# Mutating a nanobody against a fibronectin type-III domain-containing protein

A glutamate, set between two tyrosines on a β-strand, stands out at this otherwise largely uncharged binding site. The target is a fibronectin type-III domain-containing protein from Caldanaerobacter subterraneus subsp. tengcongensis, and the binder is a nanobody that meets it with three loops, CDR1 to CDR3. All structures and binding effects here are a prediction model's plausible guesses, not measurements.

Target sequence: MTVPDEPVGFWVESIPGNDHTLLLTWSETKGAKYYEIYLVSDSTYKFIASTDKLEYYVTNLSPNTKYTFALIAVNELGPSNFVTASSTTDRGGHHHHHH

Starting nanobody: QVQLQESGGGLVMTGGSLRLSCAVSGRTDSIYEMAWFRQAPGKEREFVSGMRWSVDYTYSADSVKDRFTISRDKTKNTVYLQMNSLKPEDTAVYYCAARLIPLGGRYYDPDEYDYWGQGTQVTVSS

This is the structural model for those sequences.
């Protein structure tokens, strides 16, 4: 057998009214047993999570901030190539020092 | 860029034990997997044991899985290979190797590994 195909349909969406979370979605990938999600920053990759689902909520993010994620499909032989997608968190609420 | 330096090789009698070390430096946060490979004279480089960097998961070749254990000291960025019950057929140069993100391919394929140490000789005598 081979490693999985690289994932397709990978999208990152902002959530209106939630300035600290982004929703990641993708399509079922041939050969995958599960998926791994990484945060991409200046050529570094920080592990976020593993899941066998086709969606994941990334929390504890900063408002009005662009984030790039990498997704791989994994099986017992190893990983697929990465695919990436980006989005910007919602602007968030005002600082209410004076309102 | 990752730099790897093996140590701990040497001469040991059949049935003995040896622990190899691989000091890992550079951009260690981009490592996906670390592995040990070995190459005996006249043979191709072969997979021995490997481990995922970000999750607790290891792989070993069938010929060594009951005798060799790969591990990591996270505080020192050092990977180990504990070799027990050594046999003359374990005689080889042992290499530490790293594969980075993003990549794909089989964990046992040496062509999938981007960085290599210089190797350390292990000799098992009868």
């Amino acid at each position: 057998m081979t490693v999985p195909d690289e994932p397709v349909g990978f999208w990152v969406e902002s959530i209106p009214g939630n300035d600290h979370t982004l929703l990641l979605t993708w399509s079922e990938t041939k050969g995958a047993k599960y998926y791994e999600i990484y945060l991409v920053s200046d050529s570094t990759y920080k592990f976020i999570a593993s899941t066998d689902k086709l969606e994941y909520y990334v929390t504890n993010l900063s408002p009005n901030t662009k984030y790039t994620f990498a997704l791989i499909a994994v099986n017992e032989l190893g990983p697929s190539n990465f695919v990436t997608a980006s989005s910007t968190t919602d602007r968030g609420g005002h600082h209410h020092h004076h309102h | 860029q990752v730099q790897l330096q093996e140590s701990g090789g040497g001469l040991v009698m059949t049935g003995g034990s040896l622990r190899l070390s691989c000091a890992v430096s550079g951009r260690t946060d981009s490592i996906y997997e670390m592995a040990w490979f070995r190459q005996a004279p006249g043979k191709e480089r072969e997979f021995v044991s490997g481990m995922r960097w970000s999750v607790d998961y290891t792989y070993s070749a069938d010929s060594v899985k009951d005798r060799f254990t790969i591990s990591r000291d996270k505080t020192k960025n050092t990977v180990y290979l504990q070799m027990n019950s050594l046999k003359p057929e374990d005689t080889a140069v042992y290499y530490c190797a790293a594969r980075l993100i993003p990549l794909g391919g089989r964990y046992y394929d040496p062509d999938e590994y981007d960085y290599w140490g210089q190797g350390t000789q292990v000799t098992v005598s009868s």

Numbering runs sequentially along each chain, without an antibody scheme. Each round mutates the baseline, the best nanobody so far.

Round 1. Mutation p.Arg99Pro replaces a CDR3 arginine that rests against target Pro79. If it were made, binding would probably be severely compromised. The model cannot place the variant reliably, perhaps because proline distorts the base of the loop.

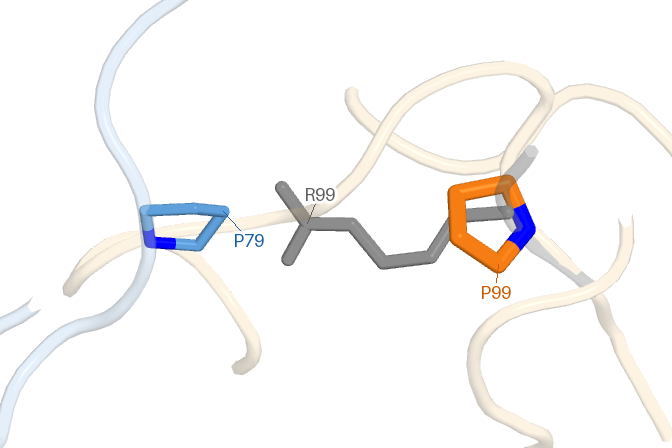
Mutation p.Arg99Pro overlaid on the baseline pose near target Pro79, with the old side chain gray, the new orange and the target blue. Each close-up shows one of several predicted models, with close polar atoms joined by dashes; the description keeps to bonds found in a majority of the models.

Round 2. In CDR3, p.Gly105Leu and p.Arg106Gly alter residues that hydrogen-bond to the target backbone at Pro79 and Met1, respectively. The interface is predicted to become much weaker. No dependable complex emerges, and this round cannot separate the two effects.

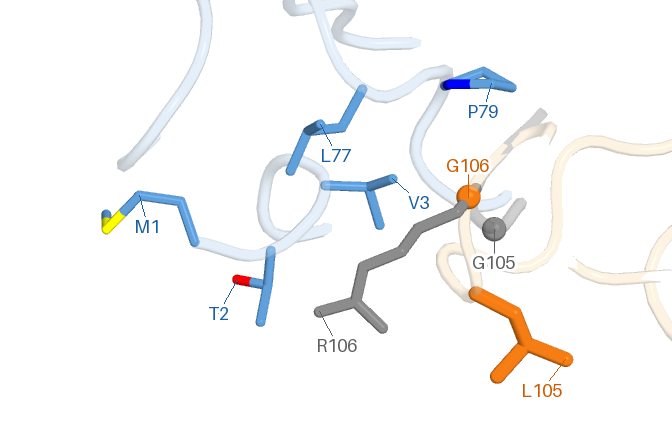
Mutations p.Gly105Leu and p.Arg106Gly overlaid on the baseline pose near target Met1, Val3 and Pro79.

Round 3. Mutation p.Tyr107Asp changes a CDR3 tyrosine that lies against target Leu77 and shares a backbone hydrogen bond with it. Judged against the baseline, the modelled hold is far looser. Its geometry is uncertain, but a short, charged aspartate presumably makes a poor partner for leucine.

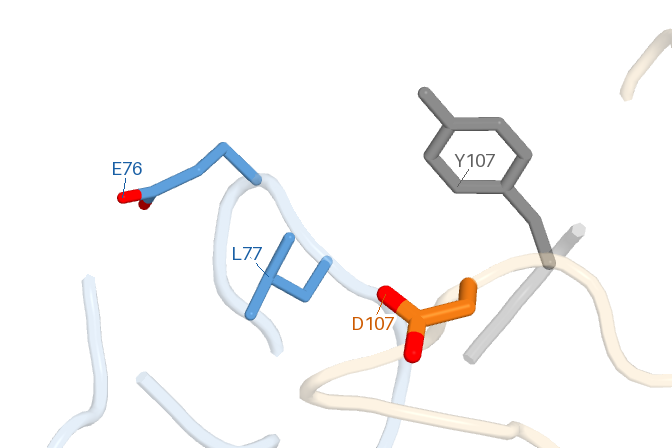
Mutation p.Tyr107Asp overlaid on the baseline pose near target Glu76 and Leu77.

Round 4. Now p.Gly105Leu comes alone, at the glycine whose backbone pairs with target Pro79. The upshot is much worse predicted binding, with no trustworthy placement. Such a close backbone approach may leave no room for a side chain, which could also account for round 2.

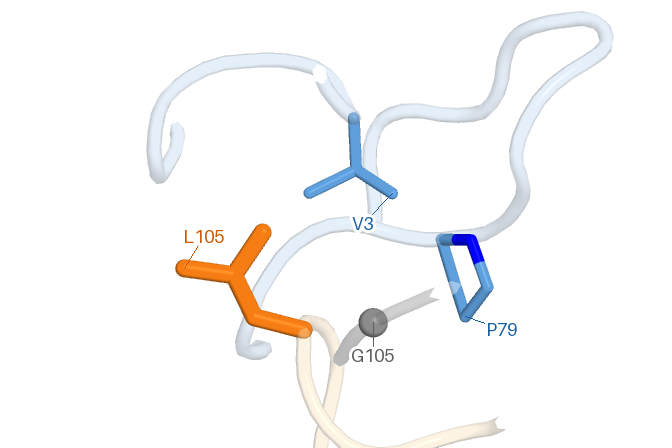
Mutation p.Gly105Leu beside target Val3 and Pro79.

Round 5. Mutations p.Ile101Trp and p.Pro102Ile change a CDR3 isoleucine nestled among target Tyr38, Tyr45 and Phe82, and a proline grazing Phe82. Predicted affinity is lower than the baseline's. The new contacts are unresolved; tryptophan may be too bulky, or isoleucine may fit badly at 102.

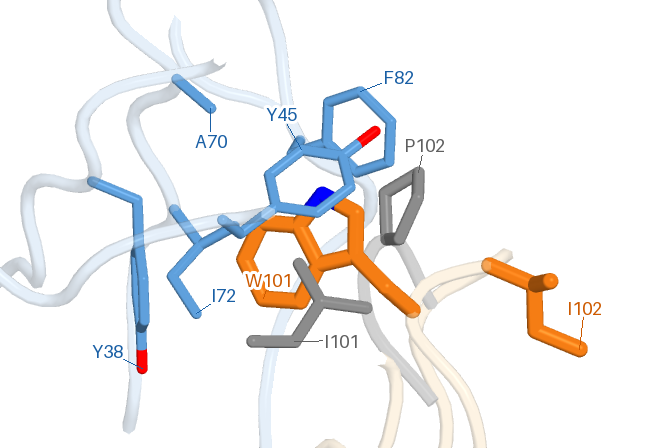
Mutations p.Ile101Trp and p.Pro102Ile with target Tyr38, Tyr45, Ile72 and Phe82.

Round 6. Mutations p.Arg99Leu and p.Tyr108Met replace the arginine on target Pro79 and a tyrosine that brushes target Leu77. If both were made, binding would probably be compromised. No clear arrangement results. Together with round 1, this suggests arginine suits position 99, although the second mutation may contribute.

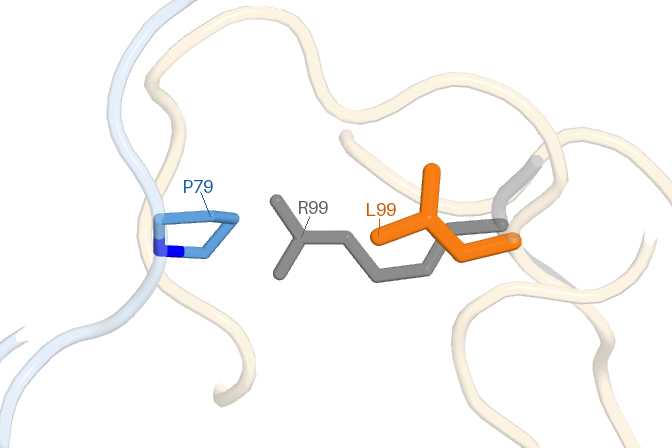
Mutation p.Arg99Leu beside target Pro79.

Round 7. Mutations p.Tyr32Arg and p.Ser54Gly fall in CDR1 and CDR2. The tyrosine hydrogen-bonds to target Glu36, the strand glutamate, and touches target Ile72 and Pro79; the serine meets target Phe47. The interface is expected to become much weaker. The model settles on no orientation, possibly because arginine, despite complementing the glutamate's charge, cannot replace the ring's packing, or because glycine loosens CDR2.

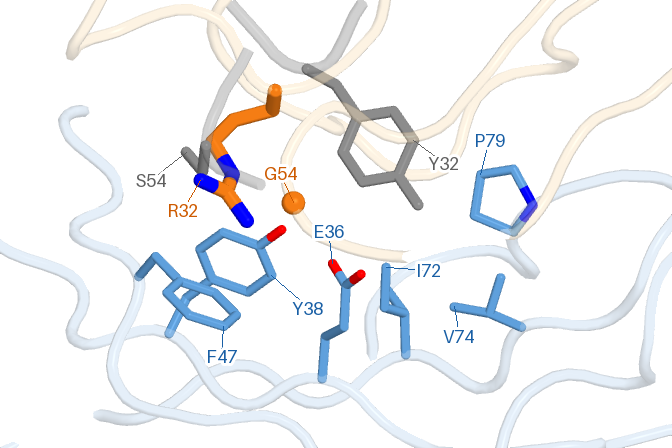
Mutations p.Tyr32Arg and p.Ser54Gly with target Glu36, Phe47, Ile72 and Pro79.

Round 8. Mutations p.Gly105Val and p.Tyr108His revisit the backbone bond to target Pro79 and the light touch on target Leu77. The computed hold is far looser than the baseline's. Contacts cannot be assigned, but crowding by valine would fit round 4.

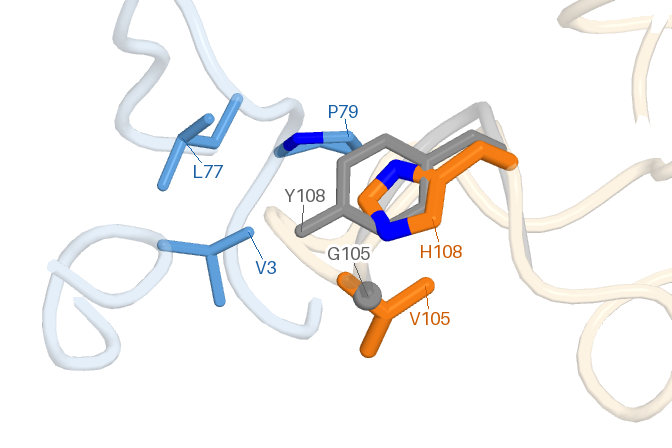
Mutations p.Gly105Val and p.Tyr108His overlaid on the baseline pose near target Val3, Leu77 and Pro79.

Round 9. Mutation p.Arg106Pro replaces the arginine that hydrogen-bonds to the backbone of target Met1. The result is better predicted binding, and this variant succeeds the starting design as the baseline. Binder Pro106 sits against target Val3. This nonpolar contact, and perhaps a stiffer loop, seem to outweigh a bond to a probably mobile chain end.

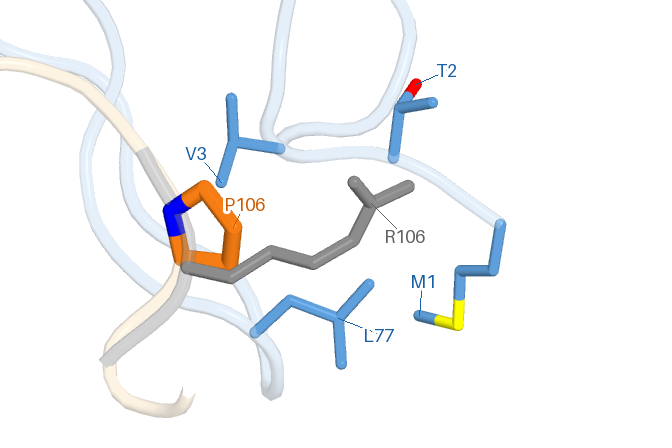
Mutation p.Arg106Pro beside target Met1, Thr2 and Val3.

Round 10. Mutations p.Tyr32Phe and p.Arg52Lys alter both partners of target Glu36: the tyrosine hydrogen-bonds to it, while the CDR2 arginine forms a salt bridge and also bonds to target Tyr38. Predicted affinity is far lower, and no credible complex forms. Phenylalanine's missing hydroxyl is a plausible cause, though neither mutation is tested alone.

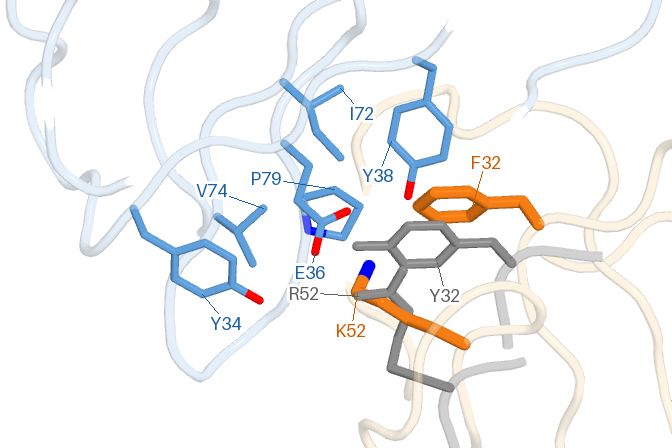
Mutations p.Tyr32Phe and p.Arg52Lys with target Tyr34, Glu36 and Tyr38.

Round 11. Mutations p.Ile101Phe and p.Pro102Ser change the isoleucine among target Tyr38, Tyr45 and Phe82, and the proline now resting on Phe82. If both were made, binding would probably improve, so both join the baseline. Binder Phe101 keeps those neighbours and adds target Ile72, while Ser102 only skims Phe82. Phenylalanine may fill this aromatic patch without tryptophan's bulk, though serine could also help.

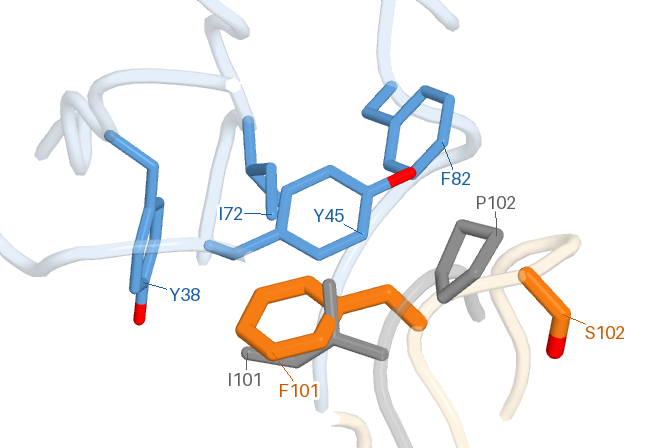
Mutations p.Ile101Phe and p.Pro102Ser with target Tyr38, Tyr45, Ile72 and Phe82.

Round 12. Mutation p.Phe101Ile removes that ring from the patch, while p.Gly104Pro replaces a glycine whose backbone hydrogen-bonds to target Asn81. The modelled interface becomes much weaker. Binder Ile101 loses target Phe82, and Pro104 touches target Ser80 and Asn81 without the hydrogen bond. Reduced packing and proline's constrained backbone may both matter.

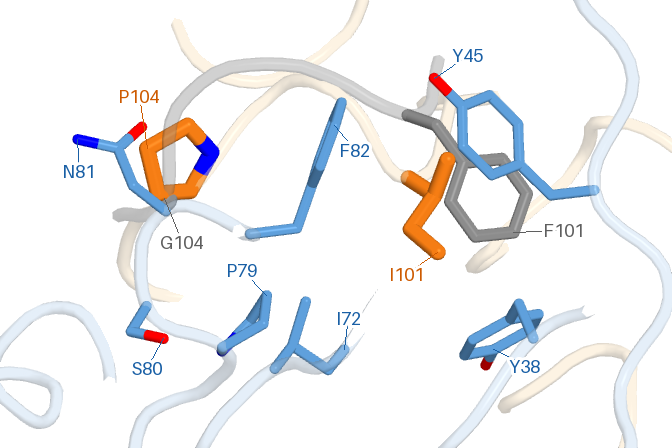
Mutations p.Phe101Ile and p.Gly104Pro with target Tyr38, Tyr45, Ser80, Asn81 and Phe82.

Round 13. Mutations p.Tyr107Ser and p.Tyr108Glu replace both tyrosines at target Leu77, the first in close contact and the second marginal. Against the baseline, the predicted hold is far looser. Placement is unreliable; as in round 3, leucine probably loses its aromatic cover.

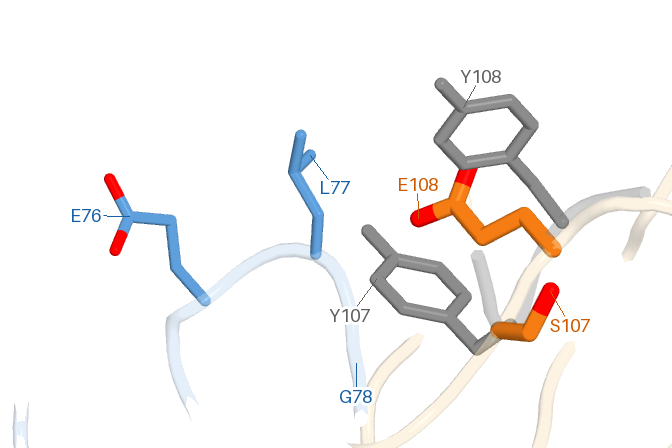
Mutations p.Tyr107Ser and p.Tyr108Glu overlaid on the baseline pose near target Glu76, Leu77 and Gly78.

Round 14. Mutations p.Gly104Pro and p.Tyr107Asp affect residues whose backbones bond to target Asn81 and Leu77, respectively. This variant is expected to bind much worse, and its position is unresolved. The aspartate could suffice to explain this, given round 3.

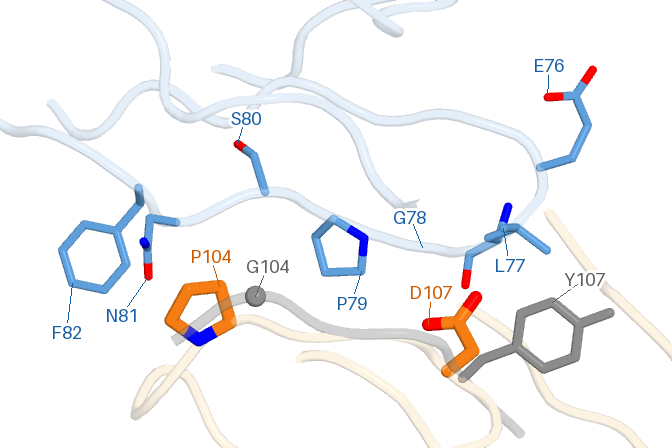
Mutations p.Gly104Pro and p.Tyr107Asp along target residues Glu76 to Phe82.

Round 15. Mutation p.Asp29Thr changes a CDR1 residue touching target Thr44, and p.Arg52Lys changes the arginine bonded to target Glu36 and Tyr38. Predicted affinity is higher, and both enter the baseline. Binder Thr29 still touches Thr44, now hydrogen-bonds to it, and pairs backbones with target Tyr45. Binder Lys52 keeps the salt bridge but loses the Tyr38 bond. Binder Ser30 gains a bond to the backbone of target Ser43, and binder Tyr32 settles against Glu36 and Tyr38. Closer seating of CDR1 may explain the gain, though neither mutation is isolated. Lysine's acceptability here points toward p.Tyr32Phe as the trouble in round 10.

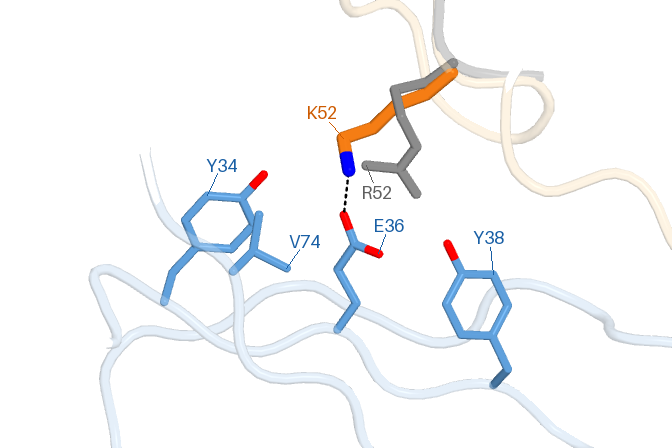
Mutation p.Arg52Lys with target Tyr34, Glu36 and Tyr38.

Round 16. Mutation p.Glu33Ala changes a CDR1 residue lacking any consistent target contact, and p.Pro106Arg replaces the proline on target Val3. If both were made, binding would probably be compromised, so the baseline stands. Binder Arg106 trades Val3 for the Met1 backbone bond. Binder Lys52 gains a bond to target Tyr34, and binder Tyr107 reaches target Gly78 and Pro79, but binder Tyr32 leaves target Tyr38. The contacts alone do not explain the decline; round 9 suggests that losing proline contributes.

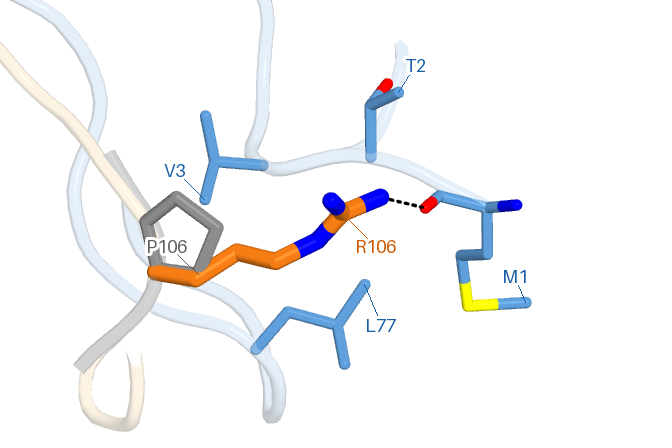
Mutation p.Pro106Arg beside target Met1, Thr2 and Val3.

The best design comes from round 15 and carries p.Asp29Thr, p.Arg52Lys, p.Ile101Phe, p.Pro102Ser and p.Arg106Pro. It is predicted to bind far better than the start, with moderate confidence in its modelled interface.

Final nanobody: QVQLQESGGGLVMTGGSLRLSCAVSGRTTSIYEMAWFRQAPGKEREFVSGMKWSVDYTYSADSVKDRFTISRDKTKNTVYLQMNSLKPEDTAVYYCAARLFSLGGPYYDPDEYDYWGQGTQVTVSS

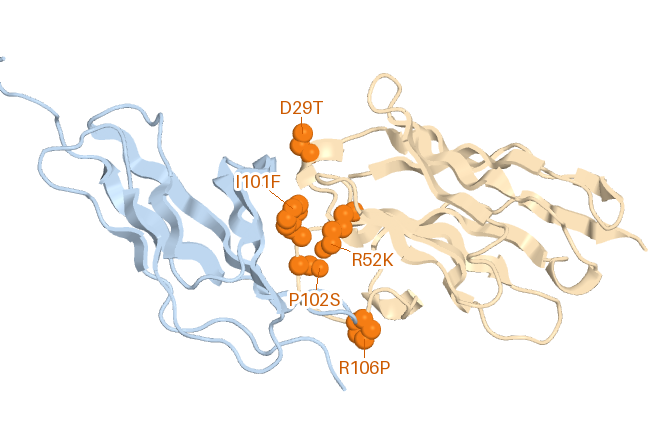
The final complex, with the target pale blue, the binder pale orange and side chains that differ from the start as orange spheres.

The predictions favor a CDR3 that follows the target loop from Leu77 to Asn81 through backbone hydrogen bonds. That means glycines at binder positions 104 and 105, Arg99 on target Pro79, Pro106 on target Val3 and Tyr107 covering target Leu77. On the strands, they favor binder Tyr32 and a positive residue at 52 around target Glu36. Paired mutations also suggest a medium-sized aromatic ring at 101 for the target's aromatic patch, and threonine at 29 beside target Thr44. They disfavor proline at 99, bulk at 105 and small polar or acidic residues at 107, and, less certainly, proline at 104 or losing the hydroxyl at 32.